The starting design is a 92-residue minibinder that lays three helices against the strands and loops of its target, small ribosomal subunit protein uS17 from the Patescibacteria group.

Starting design: DEIVRLNRRFLREMRRNLRRVLRREGVPERVAREVRRRVEKDFIMILYAFEVEDDEDDAEERRRRYERLYRILAENAEEMFRLTIEEVRREQ

Target: MEKKSKKRKLSGEVVSAKMQKTAVVVVKRVKTHPLYHKRMVLSSRFKAENPDNKFREGDYVVIEETRPMSKGKRWLIIGKTKQLI

Here is the predicted structure of the unmutated complex.
């Protein structure tokens, strides 16, 4: 099995799956806030392709960056997050 | 799996810390229940995001990175709790 180049991956929760083939995924992470210089929990929202509309609100998913073609990056849900808890 | 055990230990410690803060602040149970739910979800989401973004293959270095994450989260936990309590109170 060939090893492929790593594409950027993020993990988050599907918060909306009402659109056809599109889900909104929220990713939370710890970052140093540029104005406050403090470590903060920050949320980002990503529109991701939801293949066959199979991922629903409340699912924890992995999204993978698709090849960027324009200013807005594209993301694809590639599966549910593996158990870490 | 060692990382799963470490995550579970961290979450238990944070639940204990949050319960202490909710009692100290006299937060009503209706609000406290929602705060516990949101805080738990937030920590879980941060841990999953960290796992996916972490590119380290060495087990010892990977463990050290998780331990650093736990310290950062624990150091900021009470601020996170306070903000979540305020948010839930406004909604109810």
């Amino acid at each position: 099995m060939e090893k492929k180049s790593k594409k950027r991956k993020l993990s988050g929760e599907v918060v909306s799956a009402k659109m056809q083939k599109t889900a909104v995924v929220v990713v939370k992470r710890v970052k140093t806030h540029p104005l406050y210089h403090k470590r903060m929990v920050l949320s980002s929202r990503f529109k991701a392709e939801n293949p066959d509309n199979k991922f629903r609100e409340g699912d924890y998913v992995v999204i993978e960056e698709t090849r960027p073609m324009s200013k807005g990056k594209r993301w694809l849900i590639i599966g549910k997050t593996k158990q870490l808890i | 799996d060692e990382i799963v055990r470490l995550n579970r230990r961290f979450l238990r410690e944070m639940r204990r810390n949050l319960r202490r803060v909710l009692r100290r602040e006299g937060v009503p149970e209706r609000v406290a229940r929602e705060v516990r739910r949101r805080v738990e979800k937030d920590f879980i989401m941060i841990l999953y995001a960290f796992e996916v973004e972490d590119d380290e293959d060495d087990a010892e270095e990977r463990r050290r990175r998780y331990e650093r994450l736990y310290r950062i989260l624990a150091e900021n936990a009470e601020e996170m709790f306070r903000l979540t309590i305020e948010e839930v109170r406004r909604e109810q």

Binder helix 1 meets target Leu84 and Ile85, helix 2 crosses the strands and forms salt bridges with target Glu13 and Lys28, and helix 3 reaches target Val30 and Arg39.

Nothing here is measured in a lab: structures and outcomes alike are computed. Each candidate makes substitutions in the best binder so far, the incumbent, and they carry forward only if it ranks better.

What happens with L11Q in helix 1 and A49I and E53A in helix 2?

Prediction: Computed binding goes down. In the incumbent, binder Leu11 rests against target Ile85, and binder Glu53 against target Leu10. Losing either contact could matter, but the candidate cannot be placed reliably, and no substitution is isolated.

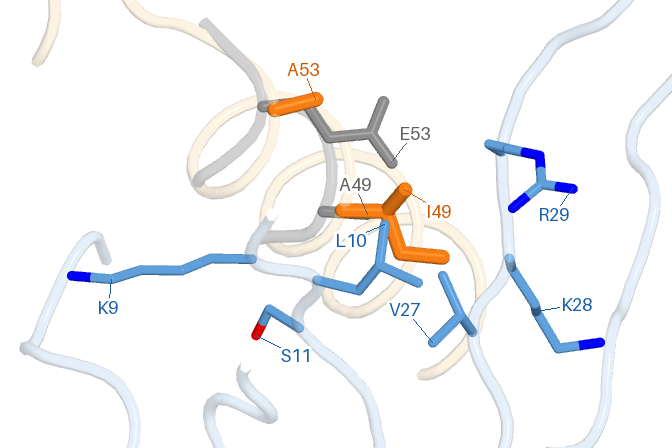
A49I and E53A overlaid on the earlier pose near target Leu10, Ser11 and Val27, with old side chains gray, new ones orange and target residues blue. Here and below, any dashes link polar atoms that lie close in one sampled model; the discussion ignores those that don't recur across predictions.

What does Y48V do in helix 2?

Prediction: The candidate ranks worse. Binder Tyr48 lies against target Thr81, Leu84 and Ile85 and hydrogen-bonds to the backbone of that leucine. Valine's placement is uncertain, but it plausibly gives up these contacts without offering a polar group in return.

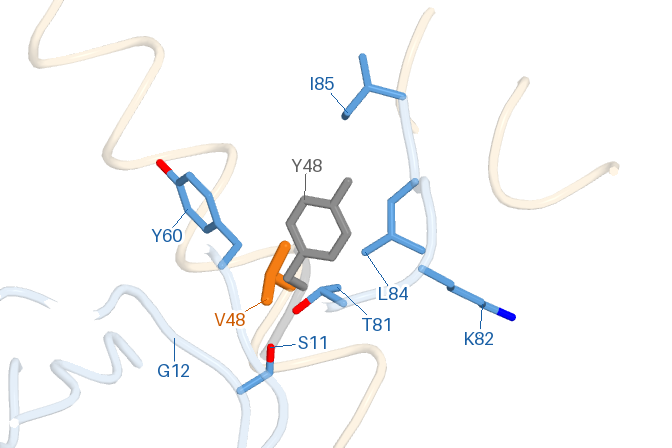
Y48V beside target Thr81, Leu84 and Ile85.

How does I44R, a new charge in helix 2, fare?

Prediction: It underperforms in silico. Binder Ile44 only grazes target Tyr60, and arginine has no dependable pose, so the contacts leave this unexplained.

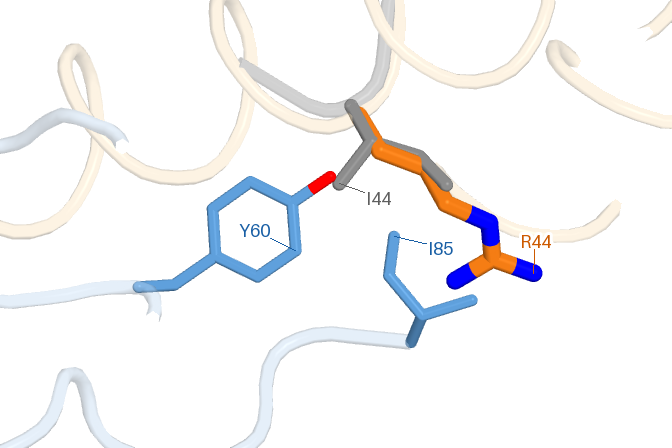
I44R overlaid on the earlier pose near target Tyr60 and Ile85.

What about V4L, K41N, L47V and D55N together?

Prediction: A weaker binder is expected. Neutral asparagine cannot keep binder Lys41's salt bridge to target Glu13, which is one possible cause. Binder Val4 and, faintly, Leu47 also touch target Leu84 and Ile85, while the binder's loop residue Asp55 has no steady partner. The new contacts are unresolved.

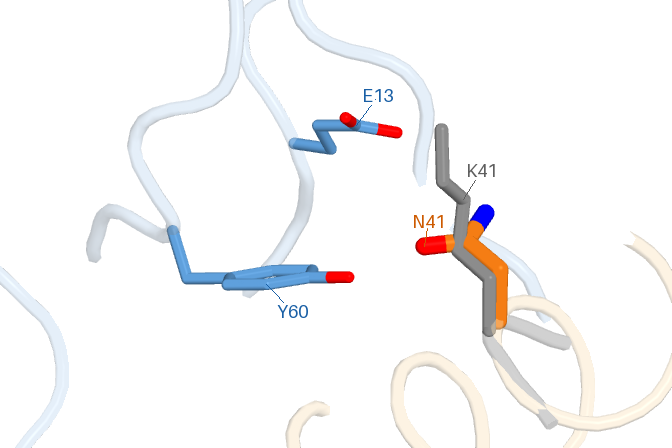
K41N overlaid on the earlier pose near target Glu13 and Tyr60.

Where do N7L, I46E and E51F take the design?

Prediction: They are predicted to destabilize the complex. Binder Asn7 hydrogen-bonds to the backbone of target Leu84, a residue binder Glu51 also touches. Binder Ile46 nestles among target Lys28, Val30 and Val41. No clear pose emerges, but losing the hydrogen bond or burying a charge beside valines could be costly.

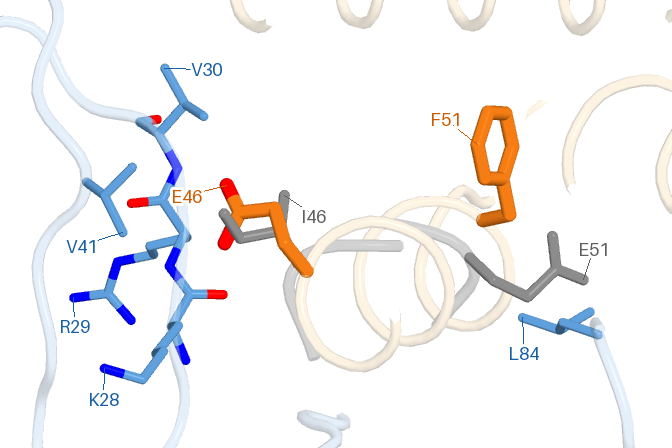
I46E and E51F overlaid on the earlier pose near target Val30, Val41 and Leu84.

What follows from I72E in helix 3?

Prediction: Computed binding is about level, and the incumbent stays. Binder Ile72 leans on target Arg39. Glutamate might trade that packing for charge attraction, though its position is uncertain.

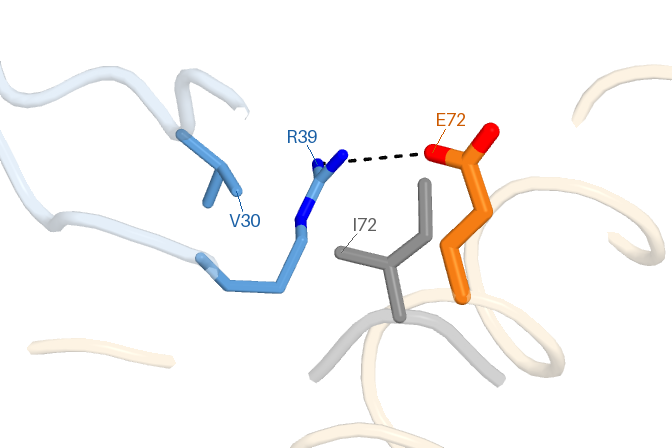
I72E beside target Val30 and Arg39.

How does helix 2 respond to A49V?

Prediction: The candidate ranks worse. Binder Ala49 just brushes target Ser11, Val27 and Lys28. Valine cannot be located with confidence, but its branching close to the backbone may fit this space poorly.

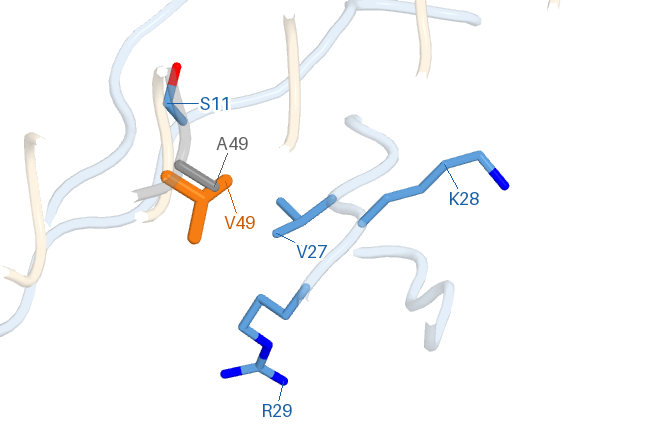
A49V beside target Ser11, Val27 and Lys28.

What if K41E, Y48F and N76E arrive together?

Prediction: Computed binding drops. Binder position 41 now has the same charge as its former partner, target Glu13, and phenylalanine lacks tyrosine's hydroxyl for bonding to the target Leu84 backbone. Binder Asn76, against target Arg39, changes too. Without a trustworthy pose, any of these could contribute.

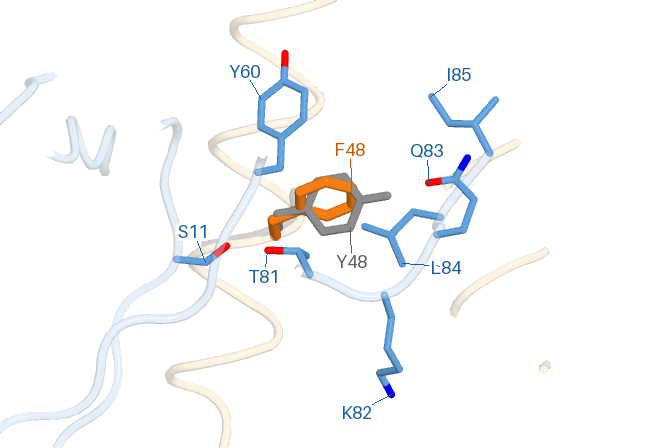
Y48F beside target Thr81, Leu84 and Ile85.

How do D42Q, A49Y, E51V and I72W compare with the incumbent?

Prediction: The combination underperforms in silico. Glutamine removes the charge behind binder Asp42's salt bridge to target Lys28. The other substitutions alter side chains facing target Val27, Leu84 and Arg39. Lost attraction or added aromatic bulk may be responsible, but the new arrangement is unclear.

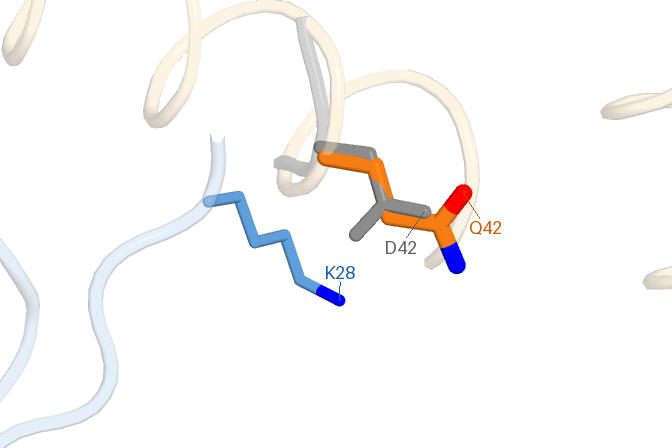
D42Q overlaid on the earlier pose near target Lys28.

What does A49K bring to helix 2?

Prediction: It is expected to make a weaker binder. A long, positive side chain replaces alanine near target Lys28 and Arg29. Repulsion is a reasonable guess, with no reliable pose to support it.

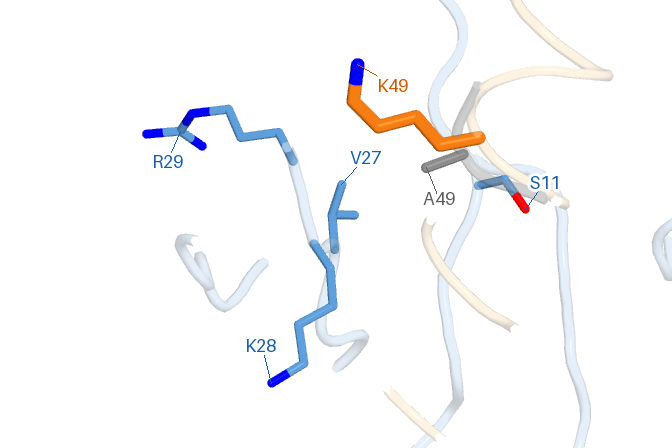
A49K beside target Ser11, Lys28 and Arg29.

What comes of M45I in helix 2?

Prediction: Computed binding goes up, and this candidate becomes the incumbent. Binder Ile45 keeps methionine's contacts with target Glu13 and Lys28, and exchanges target Val26 and Tyr60 for Val27. Binder Ile44 and Tyr48 now settle against target Tyr60, so the benefit may come from repacking around a shorter hydrophobic side chain.

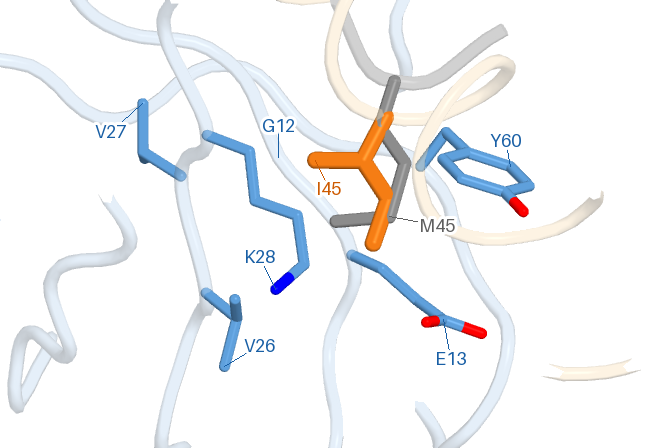
M45I among target Glu13, Val27, Lys28 and Tyr60.

How does E53S, near the end of helix 2, fare?

Prediction: It ranks worse. In this incumbent, binder Glu53 lies against target Arg29. Short, neutral serine may lose both reach and charge complementarity, although its contacts cannot be assigned.

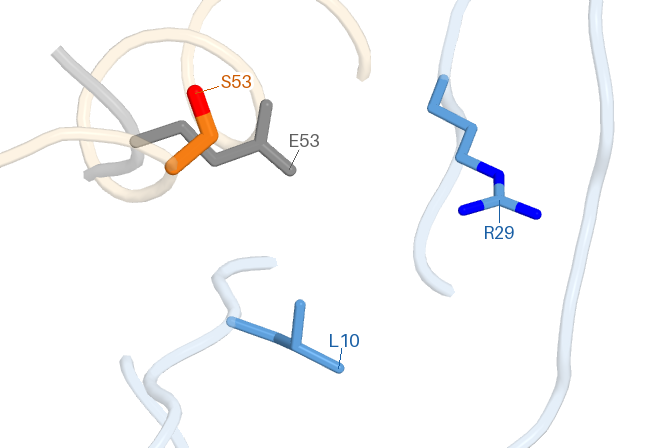
E53S beside target Leu10 and Arg29.

What does the charge reversal R62D do in helix 3?

Prediction: Computed binding falls sharply. Binder Arg62 sits near the like charge of target Lys82, so an acid might seem a better match. Yet the candidate has no dependable pose, and the contacts do not explain the loss.

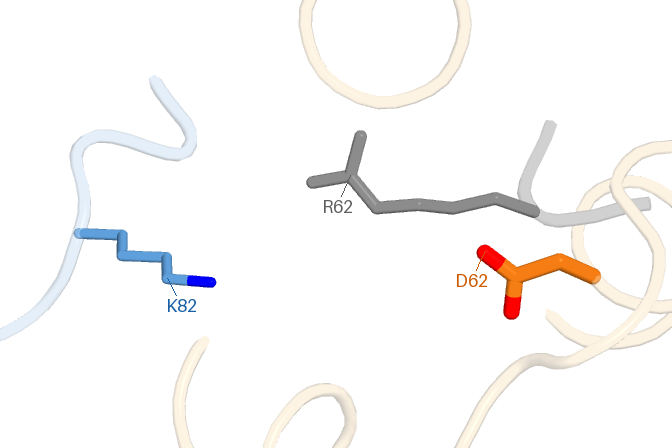
R62D beside target Lys82.

And what about A49Q in helix 2?

Prediction: It is predicted to stabilize the complex and is carried forward. Where alanine hardly reaches, binder Gln49 presses against target Leu10 and Val27 and hydrogen-bonds to the target Ser11 backbone. That neutral amide may supply what the other replacements here lack. The gain comes despite binder Val4 and Ile44 leaving target Ile85, and binder Tyr48 losing its bond to target Leu84.

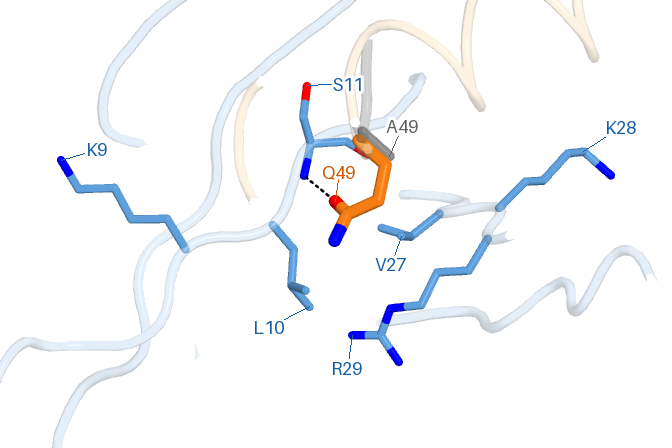
A49Q among target Leu10, Ser11 and Val27.

What happens to helix 2 with I45M, I46V and Y48S?

Prediction: The candidate outperforms the incumbent in silico and replaces it. Restored binder Met45 picks up target Gly12 and Val26 in place of Val27, and binder Val46 adds target Arg29 to isoleucine's contacts. Binder Ser48 swaps aromatic packing for a hydrogen bond to target Ser11. Helix 3 gains contact with target Pro34 and Met40, while binder Lys41 and Ile44 lose some packing. Smaller side chains may let the helices reseat, but no single substitution earns the credit.

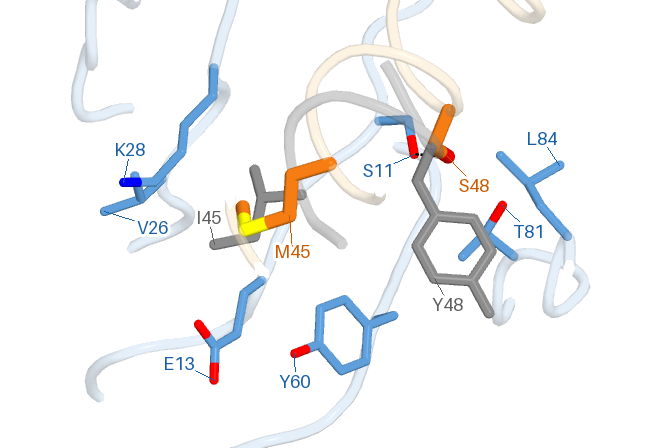
I45M and Y48S near target Ser11, Val26 and Tyr60.

What does R36E change in helix 2?

Prediction: The ranking is essentially unchanged, so the incumbent stays. Neither arginine nor glutamate makes lasting contact with the target here, which probably explains the indifference.

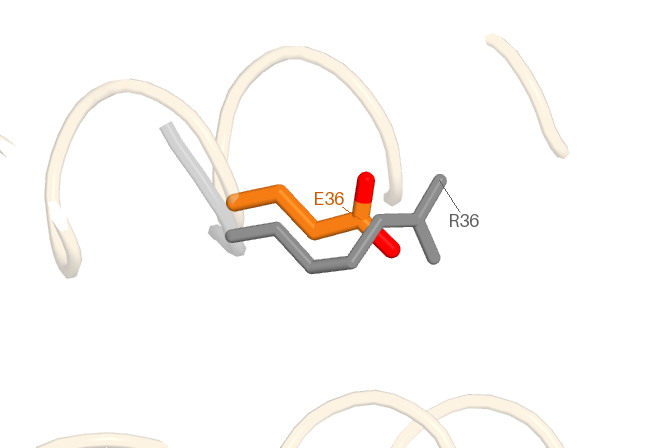
R36E, with no target residue close enough to draw.

How does helix 3 take N76Q, A77L and E79I?

Prediction: The candidate ranks far worse. Binder Gln76 gains a hydrogen bond to the target Arg39 backbone but leaves target Pro34. Binder Ile79 cannot keep glutamate's hydrogen bond to target His37, and binder Leu77 loses alanine's light touch on target Met40. Helix 2 also sheds contacts with target Val27, Arg29 and Val30, suggesting that the disturbance spreads.

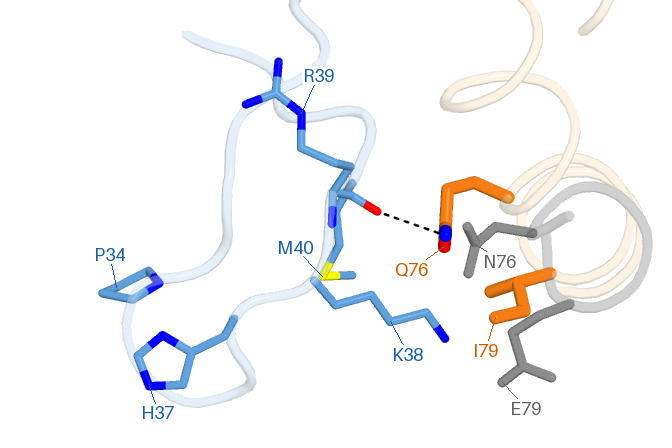
N76Q and E79I near target Pro34, His37, Arg39 and Met40.

What results from R30E, R36E, E51Y and E87D?

Prediction: A stronger binder is expected, and it becomes the incumbent. Binder Glu51 only skims target Leu84, whereas its replacement tyrosine packs against target Lys82 and Leu84 and hydrogen-bonds to the lysine. Binder Asp87 preserves a salt bridge to target Arg39, and binder positions 30 and 36 still lack steady partners. Tyrosine makes the visible new contacts, but its effect cannot be separated from the added negative charge, which may suit this basic target.

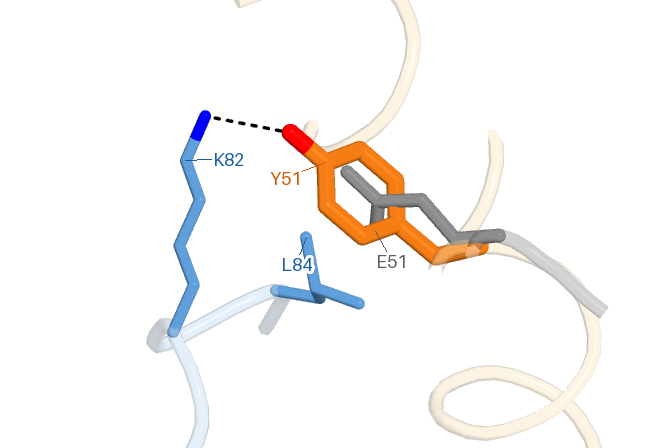
E51Y beside target Lys82 and Leu84.

How do V46P, L47T and L83M fare together?

Prediction: Computed binding goes down steeply. In the incumbent, binder Val46 sits among target Lys28, Arg29, Val30 and Val41, binder Leu47 grazes target Leu84, and binder Leu83 meets target Arg39. Proline lacks the backbone hydrogen-bond donor a helix uses and may distort helix 2, though the pose is unresolved and the other substitutions could contribute.

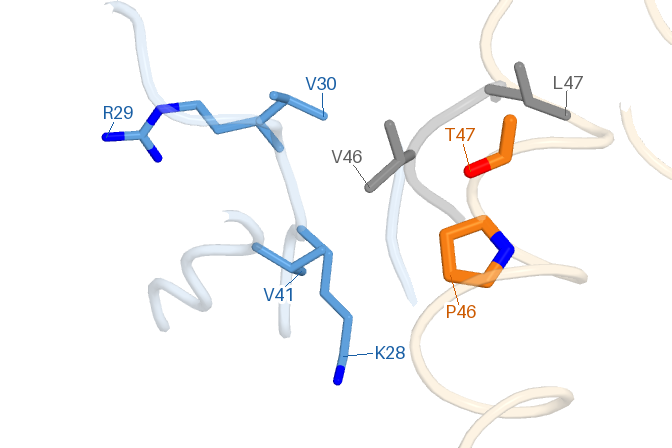
V46P and L47T overlaid on the earlier pose near target Lys28, Val30 and Val41.

The best design overall ranks far better than the start and has a confidently predicted interface. It carries R30E, R36E, I46V, Y48S, A49Q, E51Y and E87D, with binder position 45 back at methionine.

Final design: DEIVRLNRRFLREMRRNLRRVLRREGVPEEVAREVERRVEKDFIMVLSQFYVEDDEDDAEERRRRYERLYRILAENAEEMFRLTIEDVRREQ

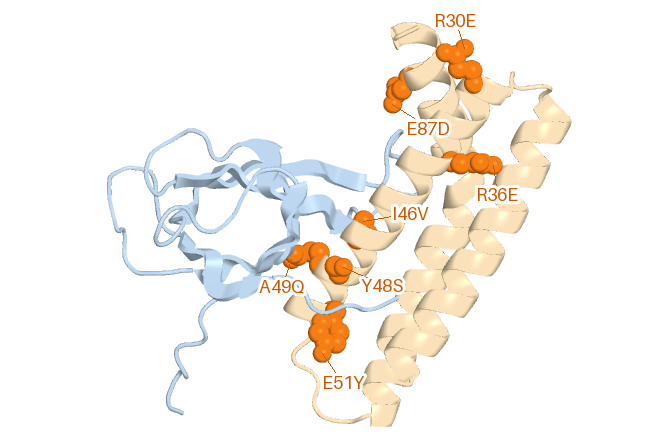
The final complex, with the target pale blue, the binder pale orange and side chains that differ from the start as orange spheres.

For this target, the predictions favor a helix 2 with hydrophobic Met45, Val46 and Val52 against the strands, and a neutral amide, binder Gln49, reaching the target Ser11 backbone. Binder Lys41 and Asp42 supply opposite charges for target Glu13 and Lys28. On one flank, binder Tyr51 offers a ring and hydroxyl to target Lys82, while binder Val4, Asn7 and Leu11 bring nonpolar packing and a hydrogen bond to the target's Leu84 and Ile85 tail. On the other, binder Ile72, Leu73, Asn76 and Met80 cover target Pro34 and Met40, and binder Asp87 pairs with target Arg39.

The predictions disfavor valine or lysine at binder position 49, valine at 48, arginine at 44, serine at 53 and especially aspartate at 62. On evidence from combined substitutions only, they also argue against breaking the helix 2 salt bridges, putting proline or glutamate at 46, or reworking 76, 77 and 79 together.